Client: The target is a PEP-CTERM protein-sorting domain-containing protein from unclassified Verrucomicrobiota, possibly just one domain: MGRLNFTNNNGTTLNFEGSNSEKSALEFMYDTAEYKEFAQQGIDVGIGINNKSKLDFISDYEIVVELAGAVEVGDNFMLIDGETATAITVADAFTKGENIKVKLNGNELNTDDWDFVFSNGDLSITMLATIPEPAVYAAVAGALSLALAAAHRRKF

The starting binder is a nanobody: QVQLQESGGGLVQAGGSLRLSCAASGSNFGLYSFGWYRQAPGKEREFVATISPSGLTAYADSVKGRFTISRDNAKNTVYLQMNSLKPEDTAVYYCAVNEAFFSRRPSKYDYWGQGTQVTVSS

Backbone model:
């Protein structure tokens, strides 16, 4: 999980324009616990855009956010962090489940479970649902195994 | 638009405690991130503490272990409990809100309160 900055004095315009057969993709991969640790320490992640650079989302593109771990309602994950309102330009609107997708532990989330926030040169996602860690399934499976073992002991 | 009103400031002796409150107006309090900032005379505004909608917190090193930020979503209120106060804590304290982002950076906060004065005498 890291940070990419477009901060040079010459500026950079990066265009996202795909085709019907091959979308232009931008992927963010965050470990949710590490993200929260970095956020608490004030360590920026994702993409930073200075006042001379911009990202231009034109057509046939996809932003994919891959989260690993657990999420809670209200968790927010910054993707693109711009110094000015013009850091991000979009020819059409961002649309959940179409040009922005969120996956958690390899599974695409229902669009009712999250939203994006696009404002003032910033793009982020916010969780609208609480989803536990995959290790919770292992703990639940362990508890079921213990209950089954207890039932066998008692039946006899 | 969110309106913020701080209260609880005042004069206190060193070693004492105060609790600041920040009442927020608006329909989406549960999705807001909140921060406390302070500004002493002749100094730049500095980060004190922040809290996310999910309860994630961060503190400036100078207050860590002495100050606690908390929120009560039922009352639309954010608190700053300040213990073991020092003369260096003397400042105007500001509450700020960000409608999504958990951040220590003041530039990410969209709305600010008018401030409450905290004075710590030696």

Where does it sit?

Consultant: Its CDR2 loop meets the target's helical Lys36 and Gln40, plus Gly74 and Asp75. CDR3 covers strands around Met78 and the acidic Asp44, Asp81 and Asp122. Numbering is sequential along each chain. All structures and binding effects here are predictions, not experimental findings.

Client: Binder Leu56 rests against target Lys36 and Gln40. Is L56V predicted to be a stronger or weaker binder than the start?

Consultant: A far weaker one, with no reliable placement on the target. Valine, shorter and branched nearer the backbone, may not reach the helix.

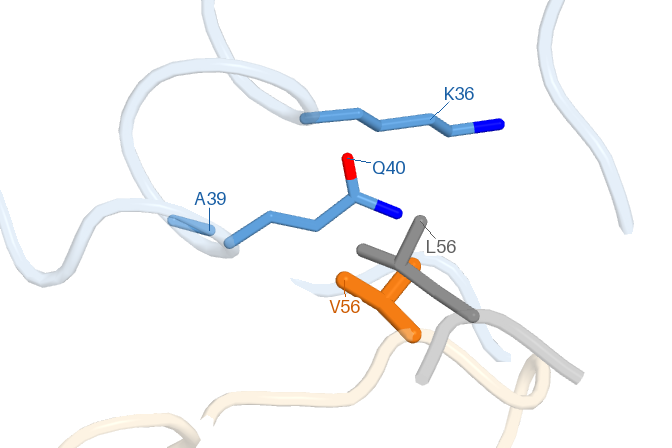
L56V beside target Lys36, Ala39 and Gln40, with the old side chain gray, the new one orange and target residues blue. These views use one predicted model apiece and draw its polar contacts as dashes; the description keeps to bonds found in a majority of the models.

Client: Binder Tyr32, in CDR1, has no steady target contact. How does Y32R compare with the start in predicted affinity?

Consultant: It outperforms it and becomes the running best. Arginine finds no steady partner either. Elsewhere, binder Glu99 gains contact with target Val117, while binder Arg104 loses target Gln41. A positive charge might suit this acidic target, but the contacts offer no clear explanation.

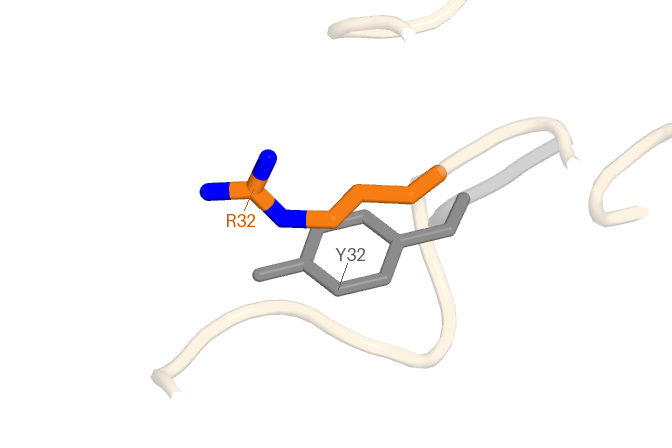
Y32R, with no target residue close enough to draw.

Client: Neighboring Ser33 also lacks a steady partner. Would S33N outcompete the running best?

Consultant: Yes, it is predicted to, so the swap stays. Asn33 hydrogen-bonds to target Asn76, and binder Ala100 and Phe102 gain backbone hydrogen bonds with target Ser124 and Asn76, respectively, though some packing is lost. The longer amide plausibly bridges a gap and helps seat CDR3.

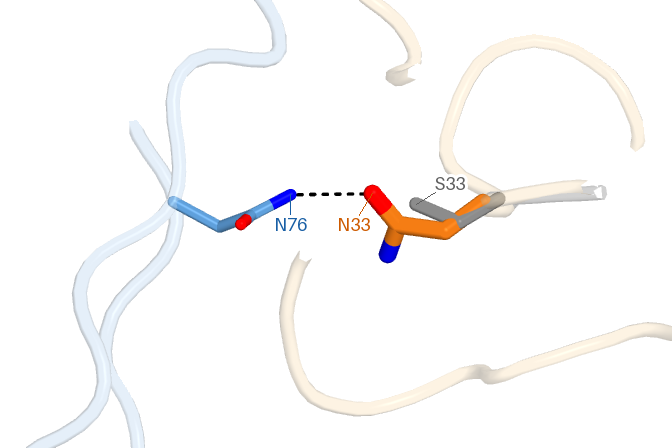
S33N beside target Asn76.

Client: Binder Arg105 forms salt bridges with target Asp44 and Asp81, near the like-charged Arg3. What happens to binding with R105K?

Consultant: Predicted binding stays level, so arginine remains. Lysine keeps those bridges and the proximity to Arg3, suggesting that either positive side chain serves.

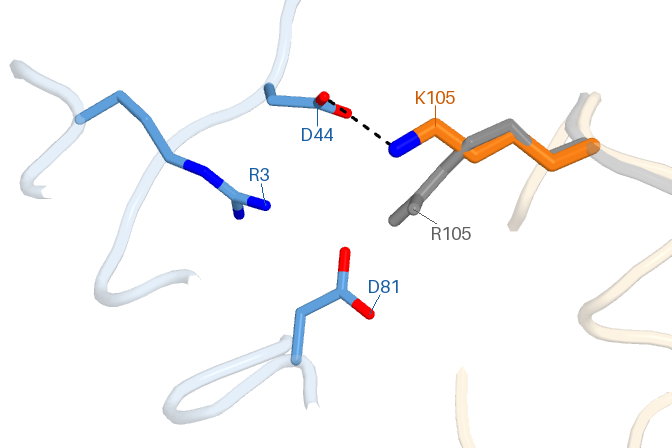
R105K beside target Arg3, Asp44 and Asp81.

Client: Binder Gly30, in CDR1, makes no lasting contact. What does G30S do to affinity?

Consultant: It leaves predicted affinity about the same and is not kept. Serine makes no lasting contact either, so its hydroxyl presumably adds little.

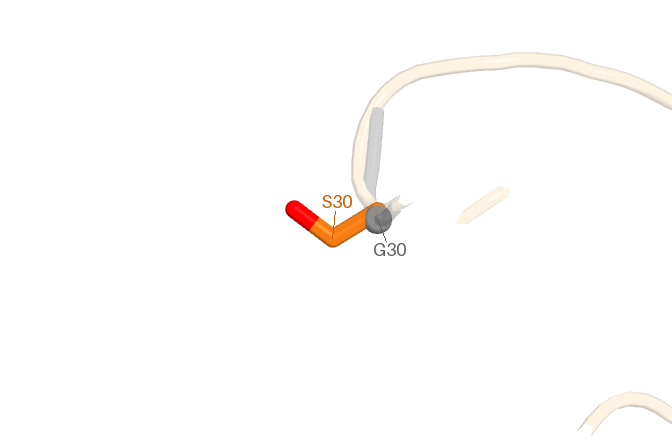
G30S, with no target residue near enough to show.

Client: Binder Ser54 lies against target Gly74 and Asp75, hydrogen-bonding to the latter. Is the S54F variant stronger or weaker than the running best?

Consultant: Far weaker, by prediction. Phenylalanine only grazes Asp75, and the hydrogen bond is gone. A bulky, nonpolar ring seems ill-suited beside that carboxylate.

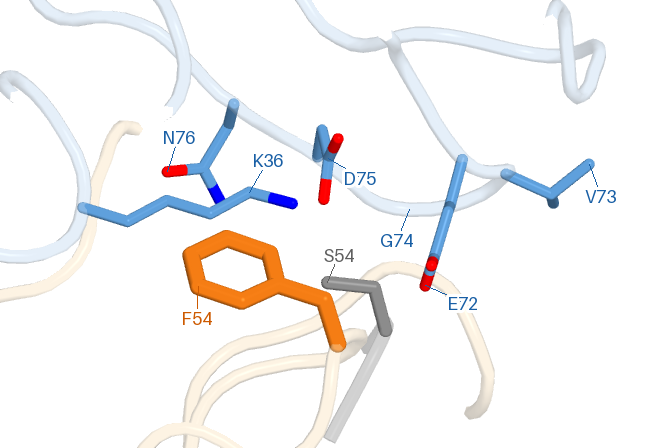
S54F beside target Lys36 and Glu72 through Asn76.

Client: Binder Pro53 sits against target Gly74. How does P53N compare with the running best?

Consultant: Its predicted affinity falls far short. Yet asparagine keeps the contact and adds hydrogen bonds to Gly74's backbone and target Asn76, while binder Leu31 loses target Leu128. Proline's rigidity may shape CDR2 in a way that extra hydrogen bonds cannot replace.

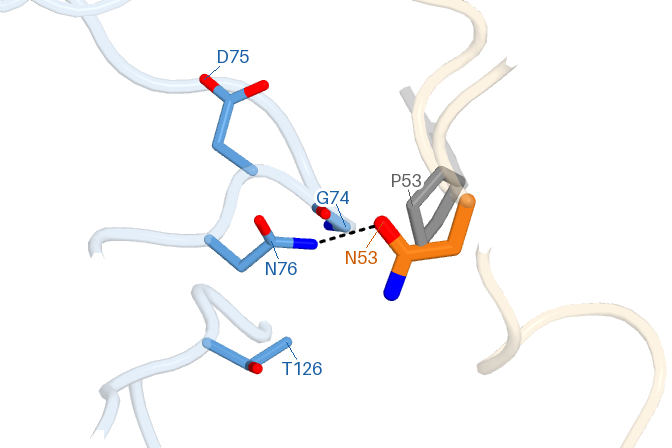
P53N beside target Gly74, Asp75, Asn76 and Thr126.

Client: Binder Phe101 nestles against target Met78, Asp122 and Ser124. Would F101W outcompete the running best?

Consultant: Plausibly not; the predictions look evenly matched, so phenylalanine stays. Tryptophan keeps Met78 and Ser124 and trades Asp122 for Asn76 and Asp81, while binder Asp110 loses its hydrogen bond to target Asn120. Either ring appears to cover this surface adequately.

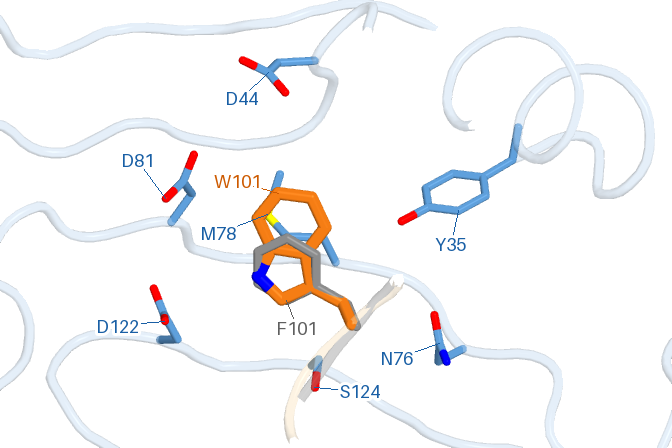
F101W among target residues including Asn76, Met78, Asp81, Asp122 and Ser124.

Client: Binder Gly30 and Pro106 have no steady partners, and Glu99, in CDR3, just brushes target Val117. What happens with G30F+E99L+P106E?

Consultant: Predicted binding improves, and all three swaps enter the running best. Phe30 and Glu106 make no steady contact, Leu99 brushes target Val117 and Ser119, and binder Ala100 gains packing against target Asp122. Leucine may suit the nonpolar valine better than glutamate does, but no swap can be credited individually.

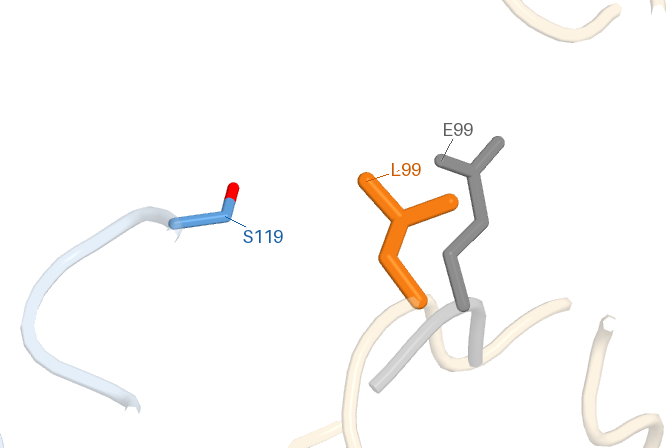
E99L beside target Ser119.

Client: Binder Lys108 forms salt bridges with target Asp81 and Asp122 and hydrogen-bonds to Gly82's backbone. What does K108Y do to affinity?

Consultant: It sharply reduces predicted affinity. Tyrosine touches and hydrogen-bonds to Asp81, but the salt bridges and the Gly82 bond disappear. This acidic patch probably needs a positive charge.

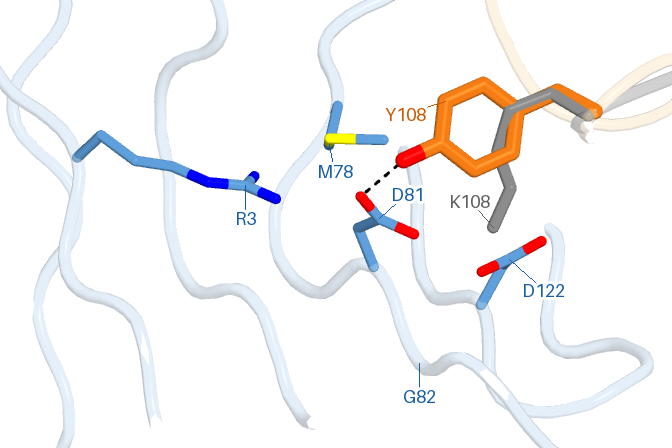
K108Y beside target Arg3, Met78, Asp81, Gly82 and Asp122.

Client: Binder Ser54 still touches target Gly74 and hydrogen-bonds to Asp75. Does S54N make a stronger or weaker binder?

Consultant: A far weaker one, as modelled. Asparagine keeps both interactions, but binder Asn33 and Phe102 lose their hydrogen bonds to target Asn76. Together with S54F, this suggests that larger side chains fit poorly here, even polar ones.

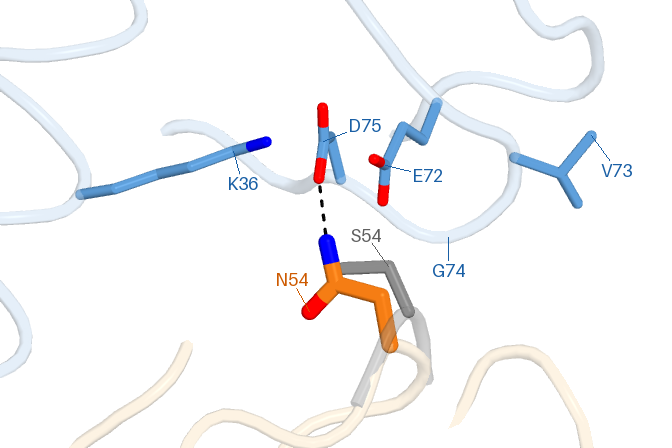
S54N beside target Lys36 and Glu72 through Asp75.

Client: Binder Pro53 and Ser54 meet target Gly74, with Ser54 also bonding to Asp75, and binder Asp110 hydrogen-bonds to target Asn120. How does P53H+S54N+D110N compare with the running best?

Consultant: It falls far short in predicted affinity, with no dependable pose to interpret. S54N alone is already damaging, so the other swaps' shares are unknown.

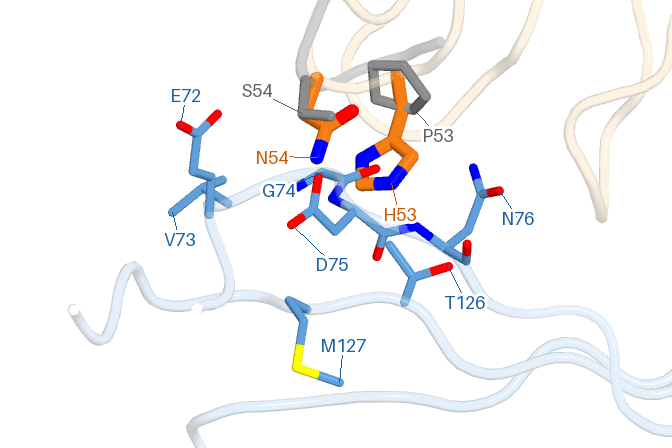
S54N and P53H, laid onto the earlier design's pose, beside target Glu72 through Asn76, Thr126 and Met127.

Client: Would P53Q, replacing the binder's proline against target Gly74, outcompete the running best?

Consultant: No, it is predicted to lose heavily. Glutamine still touches Gly74, and the small shifts elsewhere explain little. As with asparagine, losing proline's backbone constraint is a plausible cause.

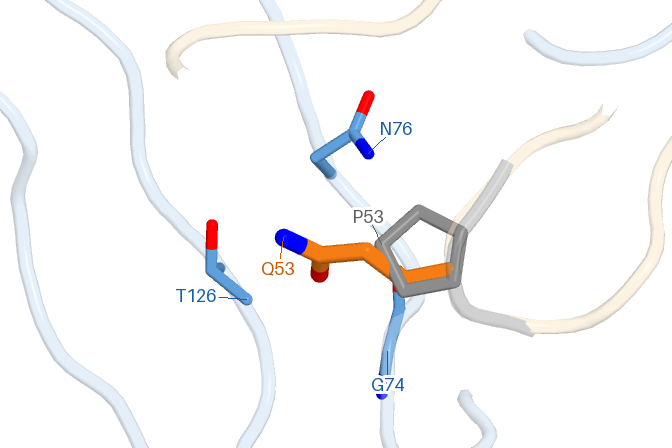
P53Q beside target Gly74, Asn76 and Thr126.

Client: Binder Asn33, Ala100 and Asp110 hydrogen-bond to target Asn76, Ser124 and Asn120, respectively, and Ala100 also touches target Asp122. What happens with N33A+A100G+D110N?

Consultant: Predicted binding deteriorates. Those hydrogen bonds vanish: Ala33 has no steady partner, Gly100 merely grazes Asn76, and Asn110 grazes Asn120. New packing against target Val73 and Val117 apparently cannot compensate, though the swaps' effects cannot be separated.

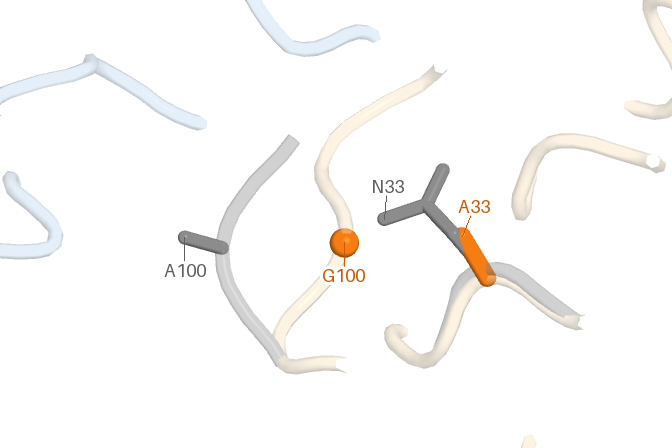
A100G and N33A, with the old binder laid onto the new pose and no target residue close enough to draw.

Client: Binder Phe101 now touches target Met78, Asp81, Asp122 and Ser124. What does F101W do to affinity in this running best?

Consultant: It leaves predicted affinity essentially unchanged, and phenylalanine stays. Tryptophan keeps those partners and adds target Ile80, while binder Ala100 loses Asp122. Again, a larger ring seems to bring no net benefit.

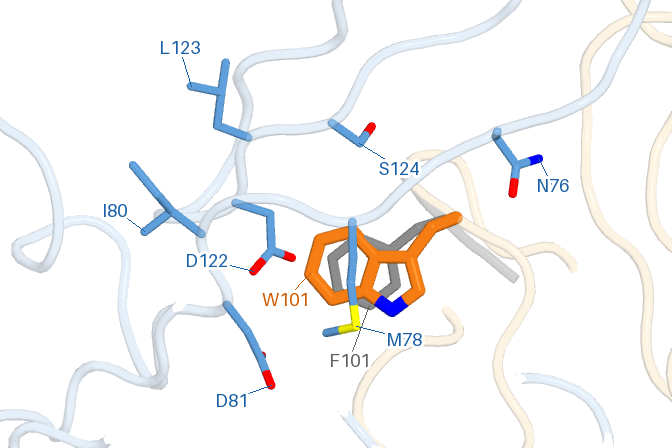
F101W among target residues including Met78, Ile80, Asp81, Asp122 and Ser124.

Client: Which design comes out best overall?

Consultant: The one carrying G30F+Y32R+S33N+E99L+P106E, with a confidently modelled interface and far better predicted binding than the start: QVQLQESGGGLVQAGGSLRLSCAASGSNFFLRNFGWYRQAPGKEREFVATISPSGLTAYADSVKGRFTISRDNAKNTVYLQMNSLKPEDTAVYYCAVNLAFFSRRESKYDYWGQGTQVTVSS

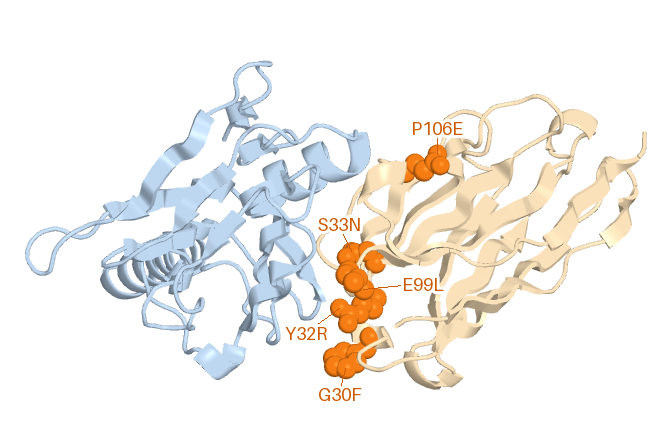
The final complex, with the target pale blue, the binder pale orange and side chains that differ from the start as orange spheres.

Client: What does this target want from a binder?

Consultant: In CDR3, the predictions favor positive charges facing the target's Asp44, Asp81 and Asp122: arginine or lysine at binder position 105, and lysine at 108. Position 101 takes either phenylalanine or tryptophan over target Met78.

In CDR2, they favor rigid Pro53 against target Gly74, small, polar Ser54 at target Asp75, and Leu56 reaching the helix. In CDR1, they favor Asn33 bonding to target Asn76. Y32R and the combined G30F+E99L+P106E also help, for less clear reasons.

They argue against replacing the binder's Pro53, enlarging Ser54, shortening Leu56, trading Lys108's charge for a ring, or stripping the hydrogen bonds at positions 33, 100 and 110 together. Extra contacts alone do not ensure better predicted binding.